# Side-chain changes in a minibinder against a bacterial DUF1272 protein

The target is a bacterial DUF1272 domain-containing protein, and the sequence used may cover only one domain of it.

Target sequence: MARHKPQLTSILTCPDCGHRAAESMPIDACQFFYECKACRTLLKPKPGDCCVFCSYGDVPCPPIQEARAGGQADPCCGGGGHG

The binder is a 94-residue minibinder with this starting sequence: SPPLRIFEISKDRKENGEFEVRISIAARLDGKNARVYMADENFNEYEFTMTPEEFIEFLKNILEKYKDKVSESVVKRFKKEIKEFEEEVEELLQ

Predicted starting complex, target first:
């Protein structure tokens, strides 16, 4: 498969206040911390997820996307990549 | 309000089926101090306060310790965040 650029934007929904924001994701990291732009709650991944985008975003973090493009059967974030 | 800045050091999860290295740091200026949140590869969490100068040195020490264990792009992004934080601190001192 040709090299494919992962999606770098995810719409993150704050679990505390429901605010939705389009966020840029680092291409080669699973981001652990995020501050909600509306209520300023410090977000962390749900248990079993490795990053806030896997927990609260509509697109998983780029490392998970790349692992799936490479055929990995054992995702880091559990169910976080299903969105 | 000062922005929350993110400093991530991680090694690709594919190598062992788990993170071999992960240091996740979030911080913002809070008055004359930096309020710092940290998580490691085992998801242990830490919260502490230090001066901005102490925090900058802390970040530089982490970078030096891990720069040979992670990709060049991770190193470059980490350096960029340090530089931007240094600029923010300089602006507050005016």
């Amino acid at each position: 498969m040709a090299r494919h650029k992962p999606q770098l934007t995810s719409i993150l929904t704050c679990p505390d206040c429901g605010h939705r924001a389009a966020e840029s994701m680092p291409i080669d990291a699973c981001q652990f911390f995020y501050e909600c732009k509306a209520c300023r709650t410090l977000l962390k991944p749900k248990p079993g997820d490795c990053c806030v985008f896997c927990s609260y975003g509509d697109v998983p973090c780029p490392p998970i996307q790349e692992a799936r493009a490479g055929g990995q059967a054992d995702p880091c974030c559990g169910g976080g990549g299903h969105g | 309000s000062p922005p929350l800045r993110i400093f991530e050091i991680s090694k690709d999860r594919k190598e062992n089926g788990e993170f071999e290295v992960r240091i996740s740091i979030a911080a913002r200026l809070d008055g004359k101090n930096a309020r710092v949140y940290m998580a490691d590869e085992n998801f242990n969490e830490y919260e502490f306060t230090m001066t901005p100068e102490e925090f900058i040195e802390f970040l530089k020490n982490i970078l030096e310790k891990y720069k040979d264990k992670v990709s060049e792009s991770v190193v470059k992004r980490f350096k960029k965040e340090i530089k931007e934080f240094e600029e923010e601190v300089e602006e507050l001192l005016q």

The site consists mostly of loops. Target F32, F33 and L42 offer hydrophobic surface, as do C30 and C50, while D28, E35, R40 and K44 supply charges. The binder meets them with four strands, several loops and a helix. Each variant is made from the running best, initially the starting design, and compared with it. All structures and binding effects are computed estimates that await experimental testing.

## I6D + I25V + A39G

Binder I6, on the first strand, rests against target Q31 and F33. I25, on the second, only grazes target F33, and A39, on the third, meets target F32 and F33. The variant is strongly disfavored by the calculation. No reliable bound arrangement emerges. Removing nonpolar surface and placing a charge beside an aromatic ring probably harms packing, though the changes cannot be separated.

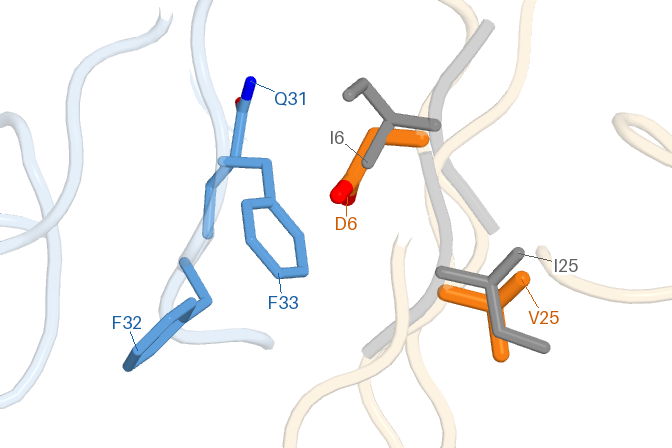
I6D and I25V near target Q31, F32 and F33, with old side chains in gray, new ones in orange and target residues in blue. In every panel, a dashed line is a polar contact in that particular model; the text counts only contacts that most of the models share.

## S24V + E45Y + S71R

Binder S24, on the second strand, lies against target F32 and F33. E45, on the fourth, touches target F32 and forms a salt bridge with K44, while binder loop residue S71 hydrogen-bonds to target D28. The result is a large predicted loss. The binder cannot be placed with confidence, so crowding at position 24 and loss of the charge pair are only possible causes.

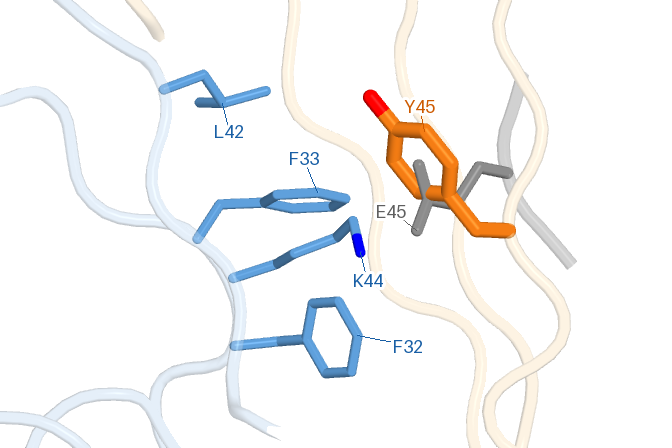
E45Y beside target F32, F33, L42 and K44.

## A26I

The methyl group of binder A26, on the second strand, sits against target F33. With isoleucine there, the design is predicted to bind far more weakly. No dependable complex is obtained. Both residues are nonpolar, which suggests a problem of fit: the larger, branched side chain may lack room beside the ring.

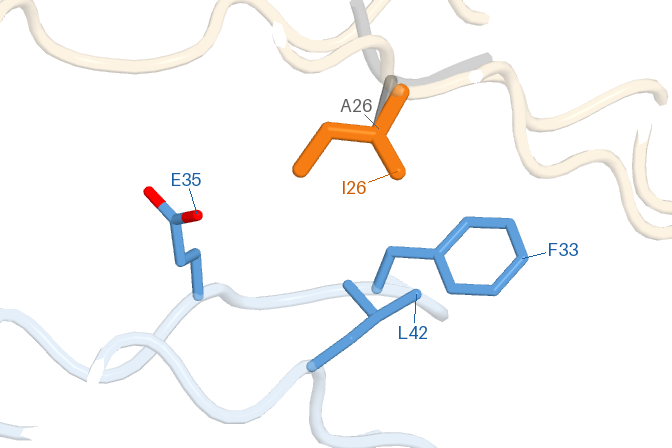
A26I with target F33, E35 and L42.

## A26I + A39L + F43N

Binder A26 and A39 both contact target F33, and A39 also meets F32. Binder F43, on the fourth strand, covers target F32 and C50. The calculation heavily disfavors the combination. Its bound position is uncertain, and because A26I alone gives a similar result, little can be learned about the other changes.

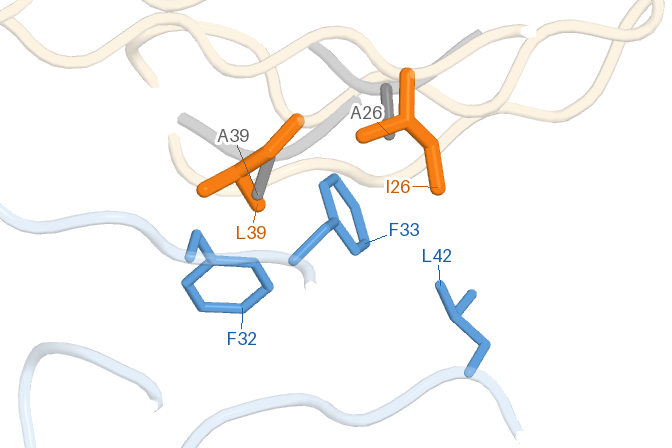
A39L and A26I near target F32, F33 and L42.

## E8I + D12H + R13V

On the binder's first strand, E8 only skims target A29 through F32, and D12 has no lasting contact. Binder R13, in the following loop, touches target I64 and C76. This variant is predicted to bind more tightly and becomes the running best, carrying all three changes forward.

Binder I8 now lies against target Q31, and H12 against target C30 and P63. V13 makes no consistent contact, but the backbone of binder E15 gains a hydrogen bond to target Q72. Replacing two carboxylates with side chains that are easier to bury plausibly helps, although no single change can be credited.

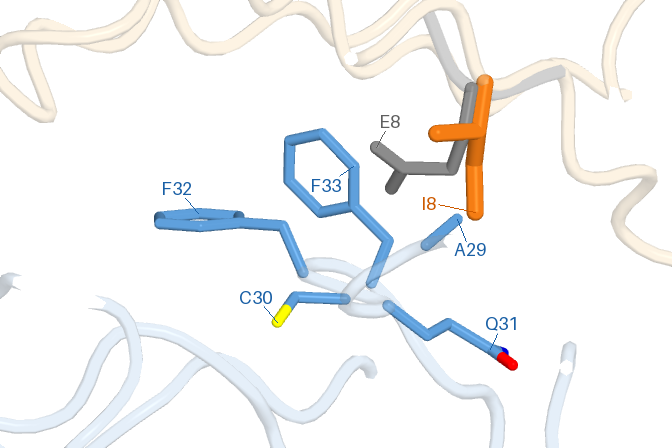
E8I alongside the target stretch from A29 to F33.

## A26L + S73R + R77A

Binder A26 contacts target F33. In the binder's second helix, S73 lightly brushes target I27 and D28, while R77 touches target P26 and pairs with the charge of D28. A large predicted loss follows.

Binder R73 takes over the salt bridge to target D28, A77 disengages, and L26 reaches target F33 and Y34. Elsewhere, binder I6 leaves target F33, and backbone hydrogen bonds to target R40 and Q72 disappear. The bulkier leucine may unsettle the surrounding interface, but the helix changes could also contribute.

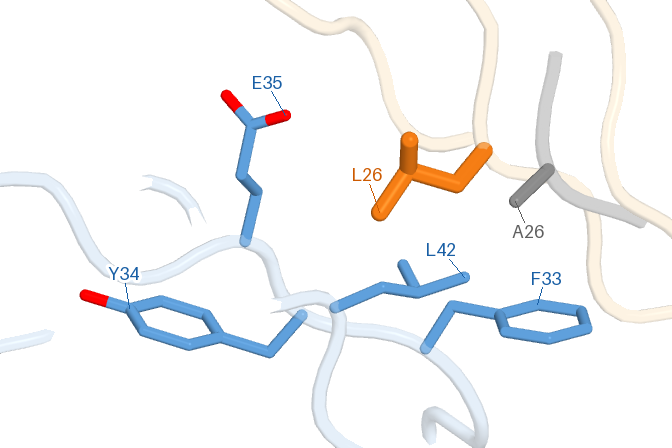
A26L with target F33, Y34, E35 and L42.

## F19Y + R22L + F43G

Binder loop residue F19 lies against target C30 and C50. R22, on the second strand, hydrogen-bonds to the backbones of both cysteines and touches target F32, and binder F43 meets target F32 and C50. Weaker binding is predicted.

The binder shifts on the target, with Y19 now against target D28 and P63, and neither L22 nor G43 holding a contact. Leucine cannot donate arginine's side-chain hydrogen bonds and glycine cannot replace a ring, so the variant probably loses its anchorage around the cysteines.

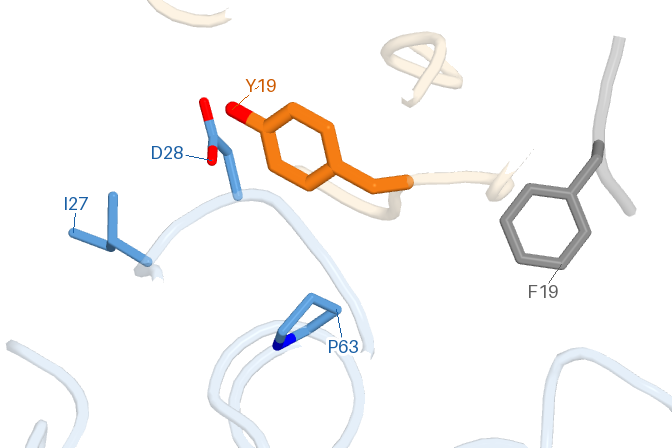
F19Y near target I27, D28 and P63, with the old binder superimposed on the new pose.

## P3V + R28V + A39P

Binder P3, in the opening loop, makes marginal contact with target E35 and R40. R28, on the second strand, forms a salt bridge with target E35 but lies near the like charge of R40. Binder A39 meets target F32 and F33. Together the changes are predicted to diminish binding sharply. No trustworthy placement results. Proline lacks the backbone NH used in strand pairing and may distort the sheet, while valine cannot keep the salt bridge.

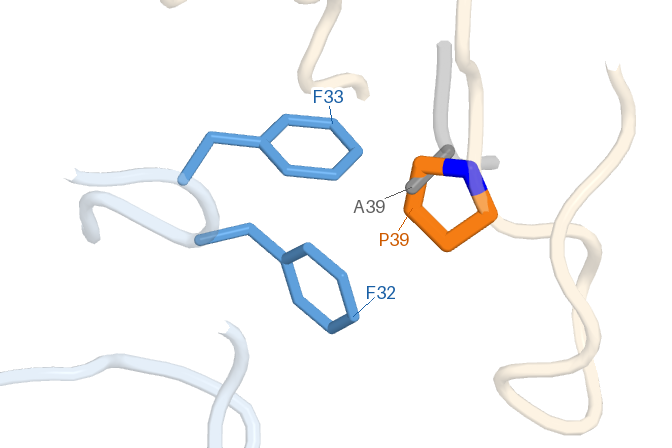
A39P beside target F32 and F33.

## S10F + H12M + A26L

Binder S10, on the first strand, grazes target D28, A29 and C30. H12 contacts target C30 and P63, and A26 contacts target F33. The calculation strongly disfavors this variant.

The binder moves, and neither F10 nor M12 finds a steady partner. L26 touches target F33 and L42, but binder I6 loses target Q31 and F33. Added hydrophobic bulk apparently brings little unless it suits the local shape.

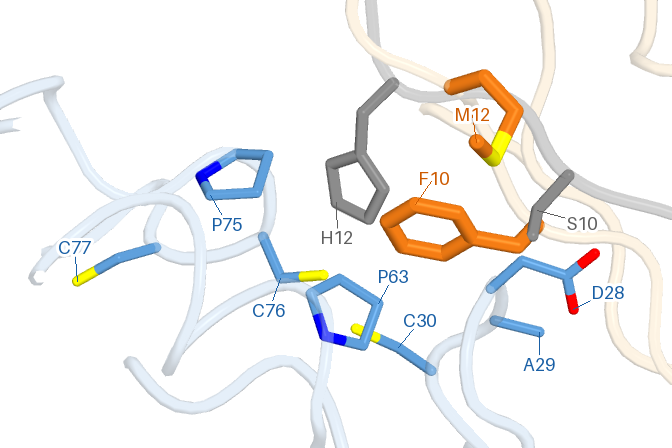
S10F and H12M with target D28 to C30, P63 and P75 to C77.

## E18R

Binder E18 lies in a loop, in faint contact with target G78. Reversing its charge leaves predicted binding about the same, and the change is not kept. R18 has no persistent target contact, which suggests that this position is peripheral.

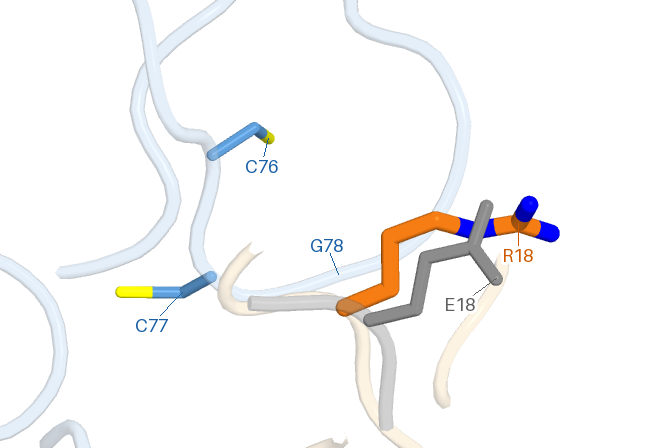
E18R near target C76, C77 and G78.

## L4K + E41M + F43K

Binder L4, in the opening loop, leans on target E35. Binder loop residue E41 has no regular partner, and F43 covers target F32 and C50. The outcome is a predicted loss.

Binder K4 forms a salt bridge and a backbone hydrogen bond with target E35 and also touches L42, while binder M41 stays unengaged. K43 trades the ring's packing for a hydrogen bond to the backbone of target D49. The lost hydrophobic cover probably outweighs the new polar contacts, which must compete with water.

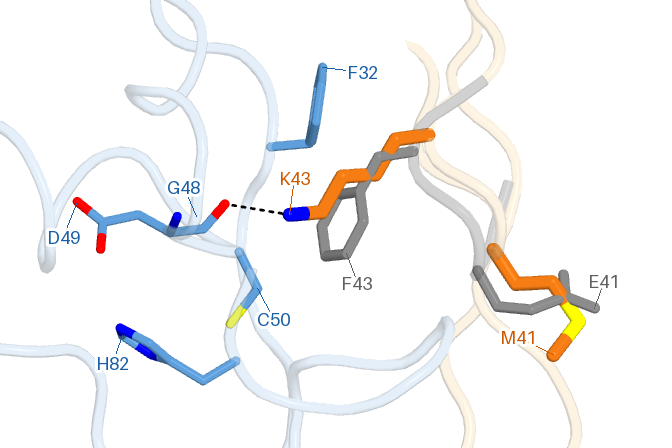
F43K and E41M with target F32, G48, D49, C50 and H82.

## L4Y + I8W + F43M

Binder L4 touches target E35, I8 touches target Q31, and F43 meets target F32 and C50. Predicted binding is essentially unchanged, so the running best stands.

Binder M43 preserves the phenylalanine's contacts, consistent with a need for nonpolar surface there. Y4 adds contact with target L42 and a backbone hydrogen bond to E35, and binder W8 turns to target P26 and A29. However, the salt bridge from binder R28 to target E35 is lost. Gains and losses may cancel.

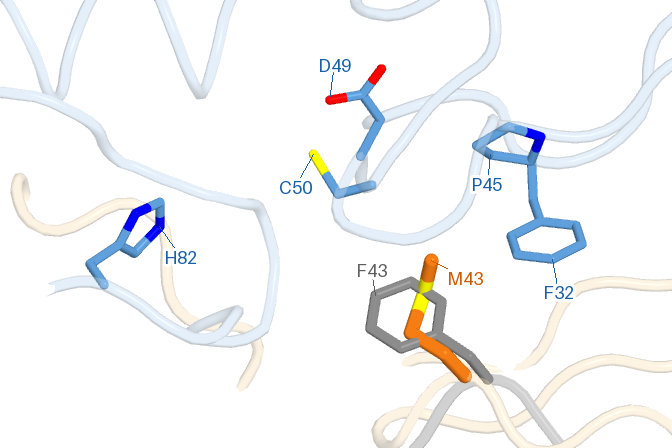
F43M with target F32, P45, D49, C50 and H82.

## E45R

Binder E45 rests against target F32 and forms a salt bridge with target K44. This single change is predicted to diminish binding. R45 still touches the lysine but no longer meets target F32. Replacing an attractive pair with neighboring positive charges is the likely cause.

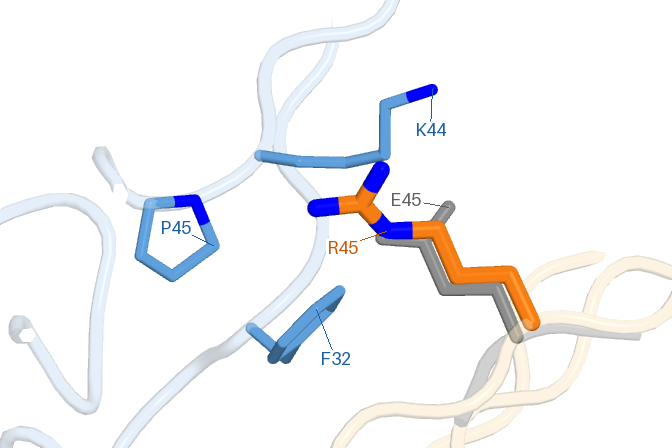
E45R beside target F32, K44 and P45.

## I6Y

Binder I6 lies against target Q31 and F33. Tyrosine here is predicted to boost binding, and the variant becomes the running best.

Y6 keeps both contacts, extends to target Y34 and hydrogen-bonds to the backbone of target E35. Binder S10 and S24 gain hydrogen bonds to the backbones of target C30 and F32, respectively, although binder E15 loses its bond to target Q72. Tyrosine probably suits this spot because its ring supplies packing while its hydroxyl reaches an available backbone group.

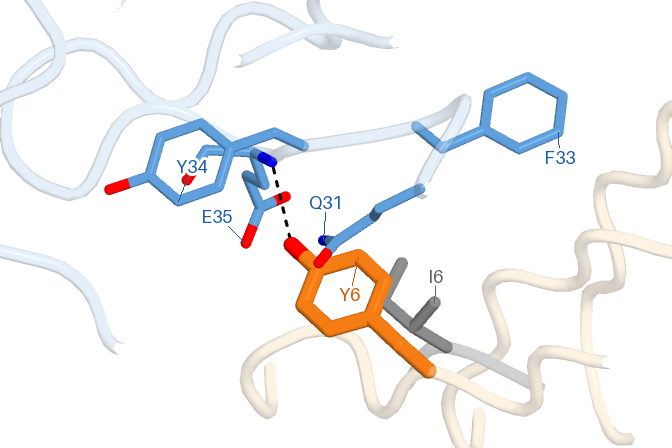
I6Y with target Q31, F33, Y34 and E35.

## M38F

Binder M38, on the third strand, has only glancing contact with target F33. Phenylalanine is disfavored by the calculation. F38 is no more engaged, so its own contacts do not explain the result. Binder H12 and R22 lose their contacts with target C30, and R22 also leaves target F32, which may reflect an indirect effect on the binder's sheet.

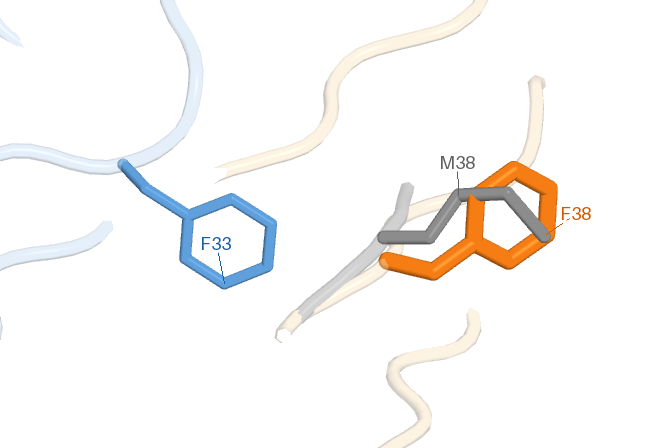
M38F near target F33.

## A26L

Binder A26 sits against target F33, now in a design containing Y6. With leucine as the only change, the variant is predicted to bind more weakly. L26 still touches target F33, but binder S1 and P2 lose their backbone hydrogen bonds to target R40, and binder F43 parts from target G78. Limited room at position 26 would account for this and for every earlier variant that enlarges it.

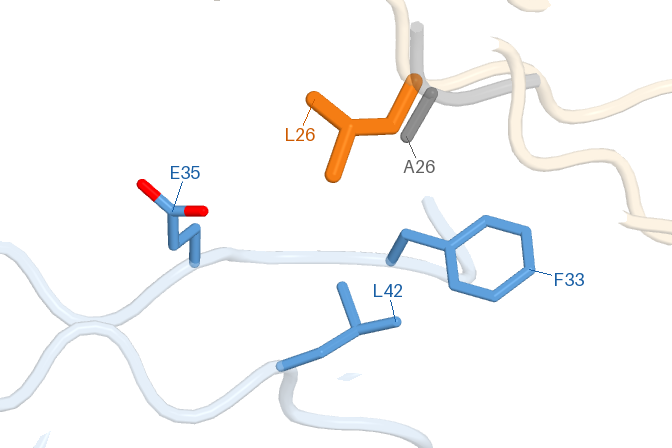
A26L beside target F33, E35 and L42.

## I8A

In the running best, binder I8 contacts target A29 and Q31. Shortening it to alanine gives a large predicted loss.

A8 has no stable contact. Binder Y6 leaves target Y34 and E35 and bonds instead to the backbones of target C30 and F32, while binder S10 loses its bond to target C30. Isoleucine therefore appears both to cover the target loop and to keep its neighbors on the strand aligned.

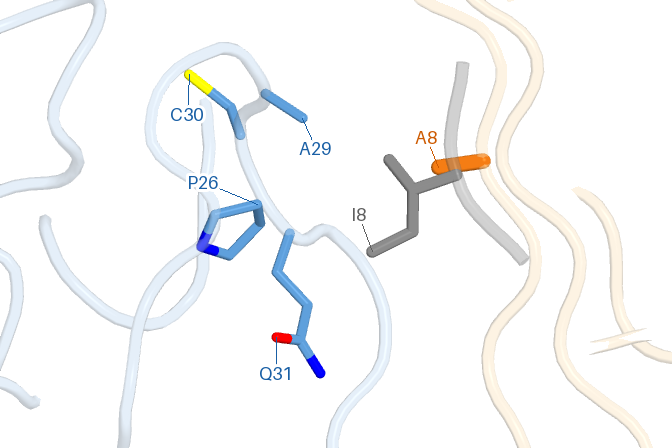
I8A with target P26, A29, C30 and Q31.

## The final design: I6Y + E8I + D12H + R13V

The best design overall has this sequence: SPPLRYFIISKHVKENGEFEVRISIAARLDGKNARVYMADENFNEYEFTMTPEEFIEFLKNILEKYKDKVSESVVKRFKKEIKEFEEEVEELLQ

It is predicted to bind far more tightly than the starting design, and its interface is modelled with confidence.

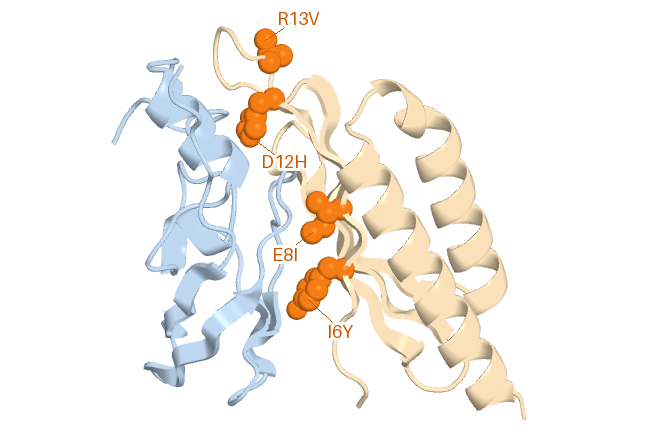
The whole final complex, with the target in pale blue, the binder in pale orange and the side chains changed by I6Y + E8I + D12H + R13V as orange spheres.

## What this target wants from a binder

The predictions favor a sheet that fits closely over target F32 and F33, with small side chains at binder positions 24, 26 and 39 and larger ones, such as Y37 and F43, around them. The evidence for small size is direct only at position 26. On the first strand, they favor tyrosine at 6, combining packing with a hydrogen bond to the target backbone, and a substantial hydrophobic residue such as isoleucine at 8.

Around target C30 and C50, the favored design retains binder F19, the hydrogen-bond donor R22 and a nonpolar residue at 43, where methionine may also serve. These preferences rest on combined changes. An acidic residue at binder 45 is favored opposite target K44, and binder R28 complements target E35, though its contribution is not isolated.

The predictions argue against enlarging binder position 26, trimming 8 to alanine, placing a positive charge at 45 or introducing phenylalanine at 38. More tentatively, they disfavor aspartate at 6, glycine or proline at 39, and polar or very small residues at 43.